AraC family ligand binding domain-containing protein: minibinder design

The target is an AraC family ligand binding domain-containing protein from Pseudomonadota.

Target sequence: MRAQSIPARHAFPEHAHDWHQVVYAISGALTVTVAGGSFVISPEQAAWLPTGLRHRVGSLLGAEFRSLWISEGAGGDVPFAHPTVFRVSALLKALIVEAAEIDGTEDVDGYTGRVTHLIIDQLRRAEAIEVAPFVRTGIRSF

Starting minibinder, the first template: MFRVLRGEIEVELSSGVIVTARAKMILDVDTGNAILRLEIENYEYYTPEVVARLKARAEEYFRRRRETLLEARRR

The two are predicted to dock like this:
């Protein structure tokens, strides 16, 4: 089958069972769709998508976002058992940027571990935002 | 103990366009816990579907190296 069907199958849209996912909106608005409905996240918000949850992330034309996938074990202490929208703290944003810049292969003085643990701590401390789900189609602010 | 794994990965869209990303995995070899991140270079194709494909490709790209590091830890 040529590329027309590849995005869904290559995306393995049901393949989130091994990783928690954090989807972080930089600009524009994202739609996160799960069995019970869809959420819209605005810039500087993020969605936590636990392992085993079937979901689809859509975007408005031109939206920017970042994804972070966290192994099941690493995310075990994060208290979100279901899809959750939360505000990204300035510290969490800075930690994500710092993790992207770390370039050593070994953690000589434990710095990589400390940055990684603080990322998880920030997720654990994150404040959930109440978001009313809406059905399918158009983008509406809640 | 943590290790940082890196790679460049690609997916080809139905249009023939190649979307690339630099992938990084921060792996705790003692537990197997990890964080995976992508830096996507073709921002005009930066959709959730493309990101999911790139993530799956990155998992495959790192699979053998991750297995080797975890196995070395067990010794």
């Amino acid at each position: 089958m040529r590329a027309q069907s590849i995005p869904a199958r290559h995306a393995f849209p049901e393949h989130a069972h091994d990783w928690h996912q954090v989807v972080y909106a930089i600009s524009g608005a994202l739609t996160v769709t799960v069995a019970g409905g869809s959420f819209v996240i605005s810039p500087e918000q993020a969605a936590w998508l636990p392992t085993g949850l079937r979901h689809r992330v859509g975007s408005l034309l031109g939206a920017e976002f970042r994804s972070l996938w966290i192994s099941e074990g690493a995310g075990g202490d994060v208290p979100f058992a279901h899809p959750t929208v939360f505000r990204v703290s300035a510290l969490l944003k800075a930690l994500i940027v710092e993790a992207a810049e770390i370039d050593g292969t070994e953690d000589v003085d434990g710095y990589t571990g400390r940055v990684t643990h603080l990322i998880i701590d920030q997720l654990r401390r994150a404040e959930a935002i109440e978001v009313a789900p809406f059905v399918r189609t158009g983008i509406r602010s809640f | 103990m943590f290790r940082v794994l890196r790679g460049e990965i690609e997916v080809e869209l139905s249009s023939g366009v190649i979307v690339t990303a630099r992938a990084k995995m921060i792996l705790d070899v003692d537990t197997g816990n990890a964080i995976l991140r992508l830096e996507i270079e073709n921002y005009e194709y930066y959709t959730p579907e493309v990101v999911a494909r790139l993530k799956a490709r990155a998992e495959e790209y790192f699979r053998r190296r991750r297995e080797t590091l975890l196995e070395a830890r067990r010794r």

Nothing here is measured in a lab; every structure and every effect is a computed prediction.

The first mutant swaps binder phenylalanine 2 to tyrosine and valine 51 to leucine. Phe2, on strand 1, rests against target Asp107, Thr112, Gly113, Thr116 and His117; Val51, in the helix, touches target Phe65 and Trp69. Following these swaps, the binder is predicted to bind less tightly than the template. It has no reliable pose, so contacts cannot explain the loss.

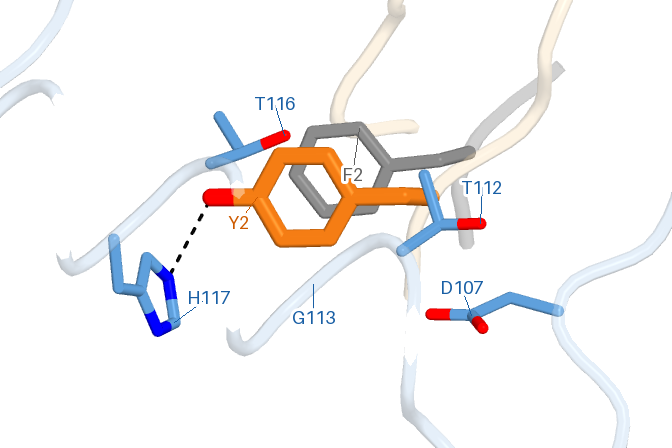
Phenylalanine 2 to tyrosine near target Asp107, Thr116 and His117, with the old side chain gray, the new one orange and target residues blue. In every panel, a dashed line is a polar contact in that particular model; the discussion ignores those that don't recur across predictions.

The next mutant pairs phenylalanine 2 to tyrosine with leucine 54 to methionine, a helix position without steady target contact. Bottom line: poorer predicted binding. The pose is again uncertain, and neither swap can be singled out.

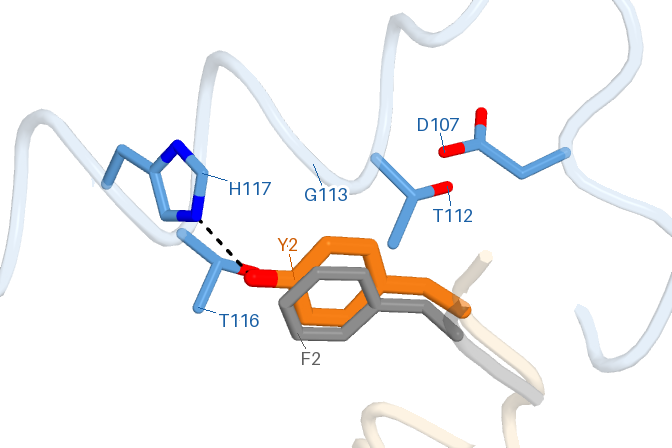
Phenylalanine 2 to tyrosine, with target Asp107, Thr112, Gly113, Thr116 and His117.

Phenylalanine 2 to tyrosine is then combined with arginine 57 to leucine, also a helix position without steady contact. Per the predictions, the pair appears to boost binding, and it becomes the template. Tyr2 keeps the old ring's neighbors and adds hydrogen bonds to target His117 and, backbone to backbone, Asp107. Leu57 stays off the target, while binder Tyr43 and Tyr46 reach target Arg66. Since both losing mutants also carry Tyr2, its hydroxyl alone cannot explain the gain.

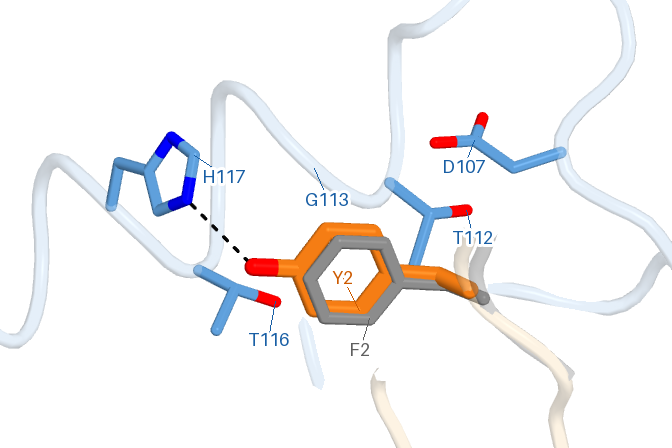
Phenylalanine 2 to tyrosine beside target Asp107, Thr112 and His117.

In the helix, one mutant swaps proline 48 to glutamate, lysine 55 to glutamate and alanine 56 to arginine. Pro48 touches target Val57, Gly58 and Phe65, Lys55 lies against target Trp19 and Trp69, and Ala56 has no steady partner. This variant is predicted to bind far less tightly than the template. No dependable pose emerges; acidic groups may suit these largely nonpolar surfaces poorly.

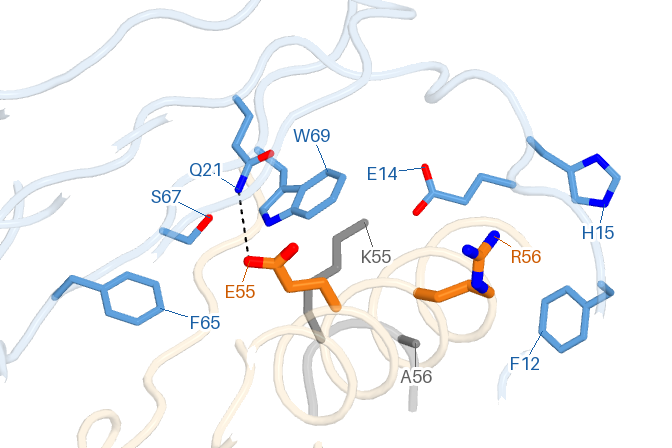
Lysine 55 to glutamate and alanine 56 to arginine, with target Phe12, His15, Phe65 and Trp69.

Asparagine 33 to aspartate comes with leucine 54 to methionine. Asn33, on strand 3, hydrogen bonds to the backbone of target Ala74. Following these swaps, binding is expected to be much weaker. The pose is unresolved. Aspartate lacks the amide's hydrogen bond donor, which could matter, but Met54 has now appeared in two losing mutants.

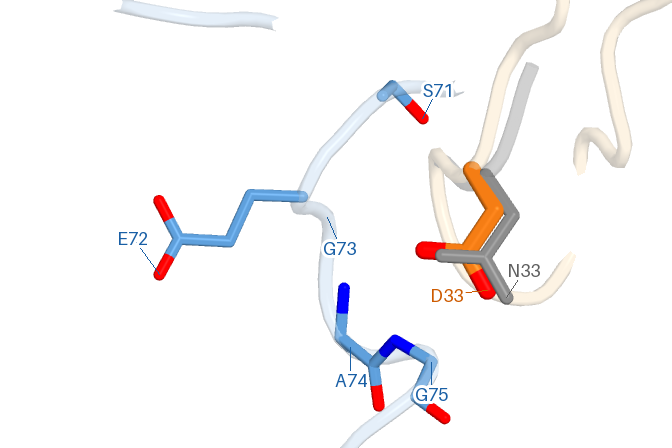
Asparagine 33 to aspartate near target Gly73 and Ala74, with the variant laid onto the earlier design's pose.

Another mutant swaps arginine 37 to phenylalanine and valine 51 to leucine. Arg37, on strand 3, contacts target Leu68 and Ala100, and Val51 touches target Trp69. Bottom line: improved predicted binding, and both swaps carry forward. The pose shifts, with Phe37 adding target Met1 and Ala99 to its neighbors and Leu51 making no steady contact. This nonpolar patch probably prefers a hydrophobic side chain to a charge, though the swap is not tested alone.

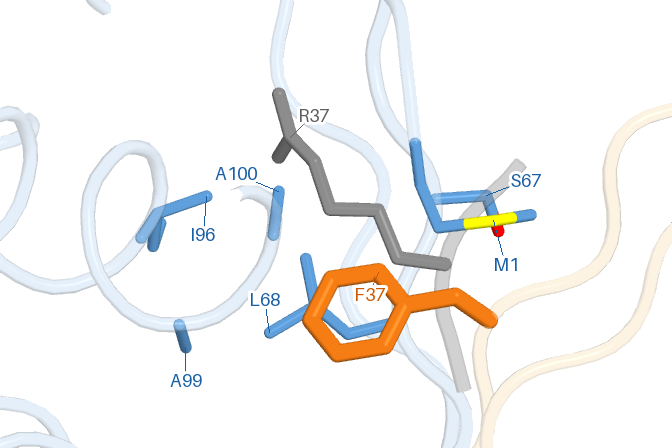
Arginine 37 to phenylalanine among target Met1, Leu68, Ala99 and Ala100.

Valine 4 to glutamine is paired with arginine 22 to aspartate. Val4, on strand 1, touches target Gly104 and pairs with the Thr105 backbone; Arg22, on strand 2, sits near the like charge of target Arg2. In the prediction, the pair appears to compromise binding. Gln4 adds hydrogen bonds to target Gly104 and Thr112, and the charge repulsion is gone. However, the pose moves, costing binder Asn33 its bond to target Ala74 and binder Lys24 and Phe37 their contact with target Met1, which may outweigh those gains.

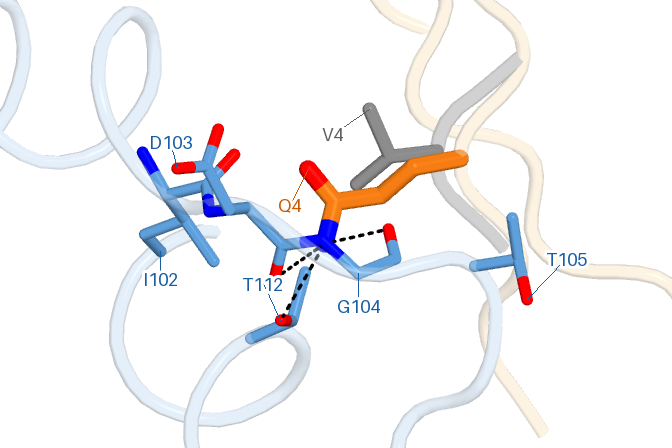
Valine 4 to glutamine, with target Ile102, Gly104, Thr105 and Thr112.

The next swaps are asparagine 33 to threonine and tyrosine 46 to phenylalanine. Asn33 lies against target Gly73 and Ala74, bonding to the latter's backbone, and Tyr46, in a loop, touches target Phe12. This variant is predicted to bind less tightly than the template. In a shifted pose, Thr33 only grazes target Ser71, Gly73 and Ile120, and Phe46 has no steady contact. Threonine may be too short to replace the amide's bond.

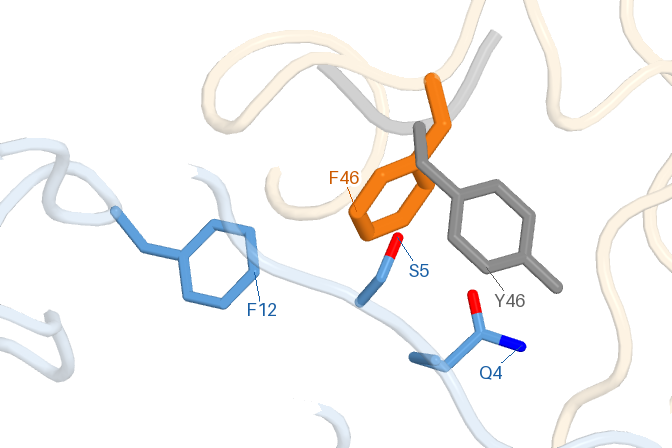
Tyrosine 46 to phenylalanine near target Gln4, Ser5 and Phe12, with the old binder laid onto the new pose.

One mutant combines alanine 23 to glycine on strand 2, glutamate 44 to proline in the loop and lysine 55 to leucine in the helix. Only Lys55 has a steady partner, target His17. Following these swaps, the binder is expected to bind more tightly, and this becomes the template. Pro44 meets target Pro7, Gly23 brushes target Met1, and Leu55 lightly touches target Phe12 and His15. Binder Tyr43 also reaches target Ile6. Proline may steady the loop against the target's N-terminal stretch, but the credit cannot be divided.

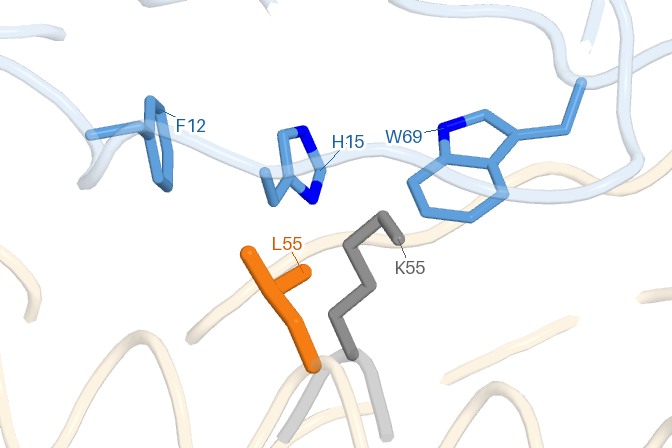
Lysine 55 to leucine near target Phe12, His15 and Trp69, with the old binder laid onto the new pose.

On strand 3 come phenylalanine 37 to methionine and glutamate 39 to asparagine. Phe37 contacts target Met1, Leu68, Ala99 and Ala100; Glu39 touches target Met1, Arg2 and Gln4 and bonds to the Arg2 backbone. Bottom line: improved computed binding, so both swaps stay. Met37 holds the same patch except Met1, while Asn39 keeps Met1 and the backbone bond. Flexible methionine may fit better than a ring, although the contacts show no obvious gain.

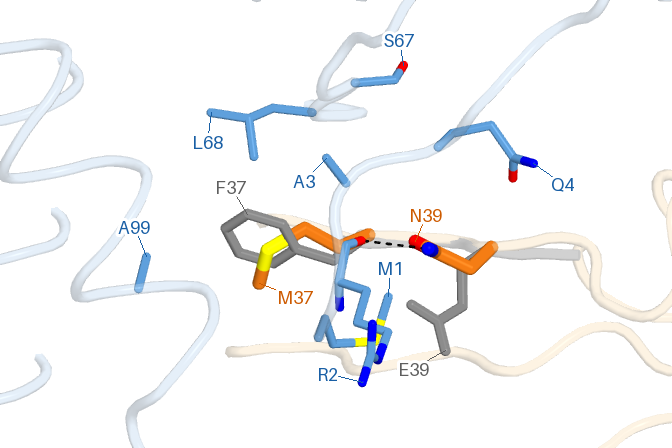
Phenylalanine 37 to methionine and glutamate 39 to asparagine, with target Met1, Arg2, Leu68 and Ala99.

The following mutant swaps tyrosine 2 to glycine, isoleucine 26 to threonine and glutamate 59 to isoleucine. Tyr2 spans target Asp107 and the helix bearing His117. Ile26, on strand 2, touches target Ala99, and Glu59, in the helix, touches target Trp69. Per the predictions, the trio appears to compromise binding severely. Gly2 retains only a backbone bond to Asp107, and binder Val4 loses its pairing with target Thr105. Thr26 bonds to target Thr116 and Ile59 adds target His17, but removing the ring probably unseats strand 1.

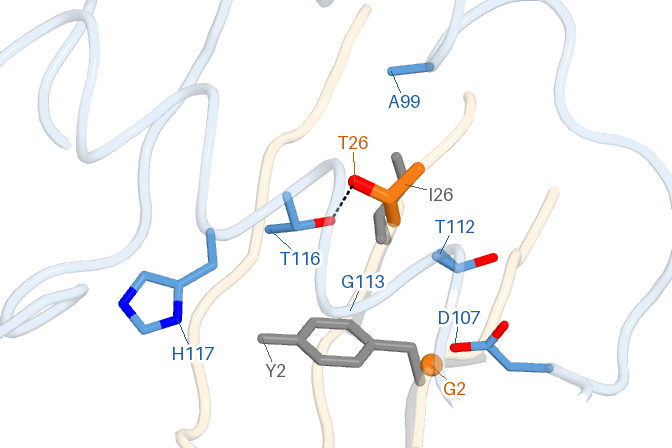
Tyrosine 2 to glycine and isoleucine 26 to threonine, with target Ala99, Asp107, Thr116 and His117.

Tyrosine 2 to phenylalanine is tried with leucine 38 to phenylalanine. Tyr2 hydrogen bonds to target His117, and Leu38, on strand 3, rests on target Trp69. This variant is predicted to bind about as tightly as the template, which is kept. Phe2 loses that bond and the touch on target Thr112 but holds its other contacts, and Phe38 still meets Trp69. The ring at position 2 seems to matter more than its hydroxyl.

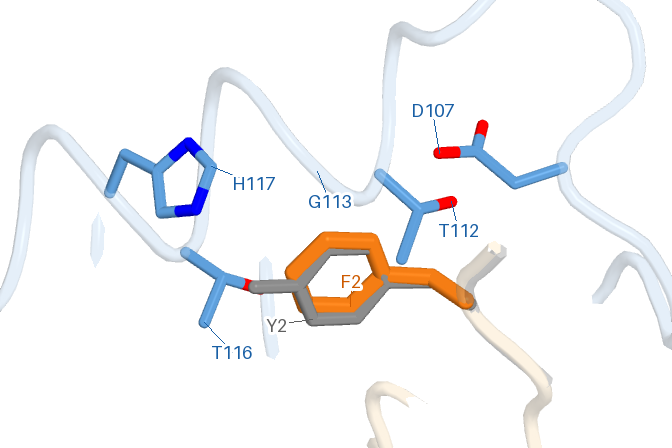
Tyrosine 2 to phenylalanine, with target Asp107, Gly113, Thr116 and His117.

Leucine 36 to phenylalanine comes with arginine 66 to alanine. Leu36, on strand 3, lies against target Trp19 and Trp69 and pairs with the Trp69 backbone; the binder's Arg66, in the helix, only skims target Ser71. Following these swaps, binding is expected to be far weaker. Phe36 keeps leucine's contacts and Ala66 has none that are steady, while binder Arg6 loses its bond to the target Asp103 backbone. The ring may crowd the tryptophans, though the contacts do not show it directly.

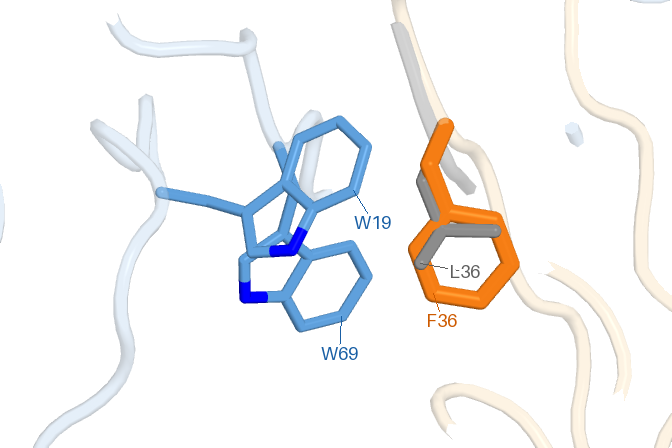
Leucine 36 to phenylalanine beside target Trp19 and Trp69.

Leucine 36 to phenylalanine is next paired with alanine 34 to histidine. Ala34, on the same strand, touches target Trp19 and hydrogen bonds through its backbone to target Ser71. Bottom line: much poorer predicted binding. Both positions keep their contacts, and His34 adds a bond to Trp19, but binder Ile35 loses target Ile119 and binder Ile40 loses target Phe12. Extra bulk may nudge the strand out of place, with Phe36 the shared suspect.

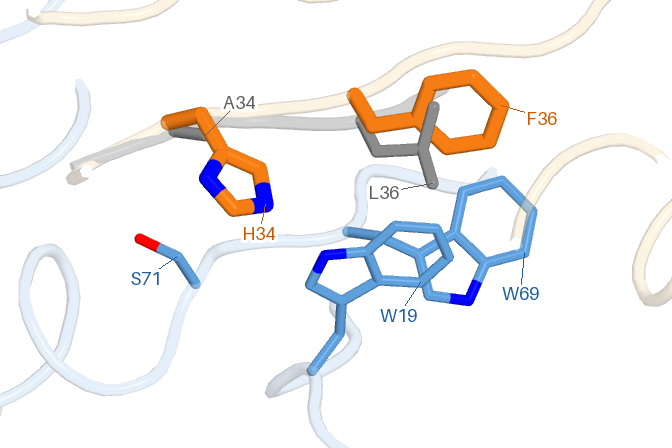
Alanine 34 to histidine and leucine 36 to phenylalanine, with target Trp19, Trp69 and Ser71.

Another mutant swaps leucine 36 to tyrosine and glutamate 59 to glutamine; both old residues touch target Trp69. In the prediction, the pair appears to weaken binding. Tyr36 preserves leucine's contacts, Gln59 moves to target Trp19, and binder Arg6 lets go of target Asp103. This again suggests that rings fit position 36 poorly, although each is tested with another swap.

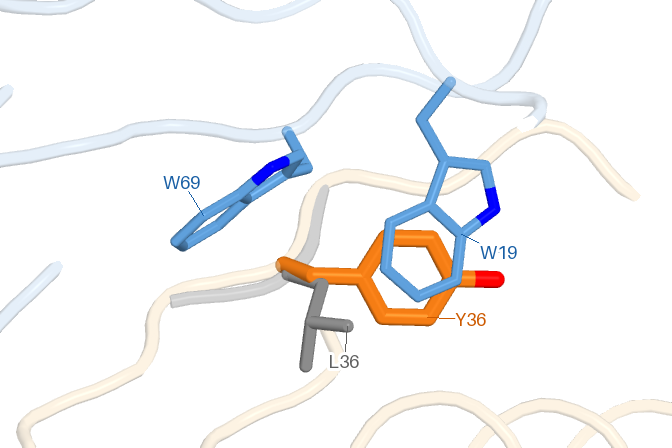
Leucine 36 to tyrosine beside target Trp19 and Trp69.

Asparagine 33 to lysine is combined with glutamate 59 to leucine. Asn33 bonds to the backbone of target Ala74, and Glu59 touches target Trp69. This variant is predicted to bind less tightly than the template. Lys33 trades Ala74 for target Ile120, Leu59 spreads across target His17, Trp19 and Trp69, and binder Arg3 and Arg6 lose target Glu106 and Asp103. Those losses plausibly outweigh the added hydrophobic contact.

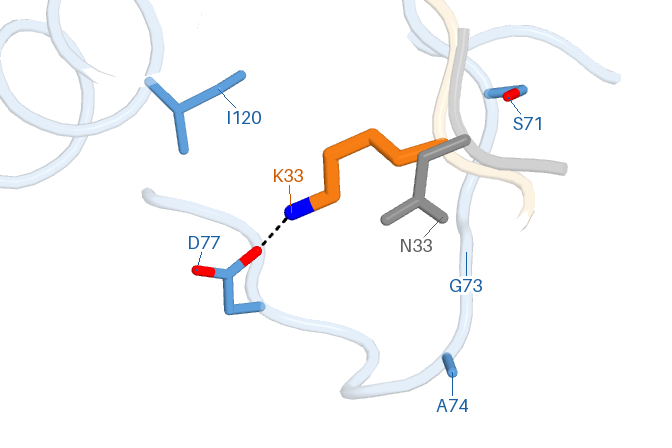
Asparagine 33 to lysine, with target Ser71, Gly73, Ala74 and Ile120.

The best design overall is the template carrying Tyr2, Gly23, Met37, Asn39, Pro44, Leu51, Leu55 and Leu57. It has a confidently modelled interface and is predicted to bind far better than the start.

Final sequence: MYRVLRGEIEVELSSGVIVTARGKMILDVDTGNAILMLNIENYPYYTPEVLARLLALAEEYFRRRRETLLEARRR

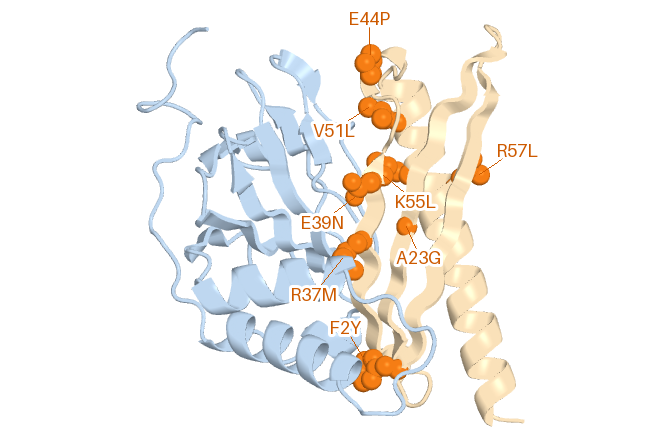
The final complex, with the target pale blue, the binder pale orange and side chains that differ from the start as orange spheres.

The predictions favor a binder whose strand 3 pairs with the target backbone at Trp69 and Ser71. Along that strand, they favor Asn33 bonding to target Ala74, small Ala34 and aliphatic Leu36 against the target's tryptophans, and a hydrophobic residue at 37, best as methionine alongside Asn39, over target Leu68, Ala99 and Ala100. Strand 1 does best with an aromatic ring at 2 against the target's His117 helix, and with Arg3, Val4 and Arg6 holding the target loop from Asp103 to Glu106. Binder Lys24 bonds to the target backbone around Ala100, while binder Tyr43 and Leu51 cover target Phe12.

With the caution that every swap is tested in combination, the predictions argue against glycine at binder position 2, rings at 36, replacing Asn33 or Glu59, methionine at 54, and acidic residues at 48 and 55. New local contacts often fail to pay off when established ones elsewhere are lost.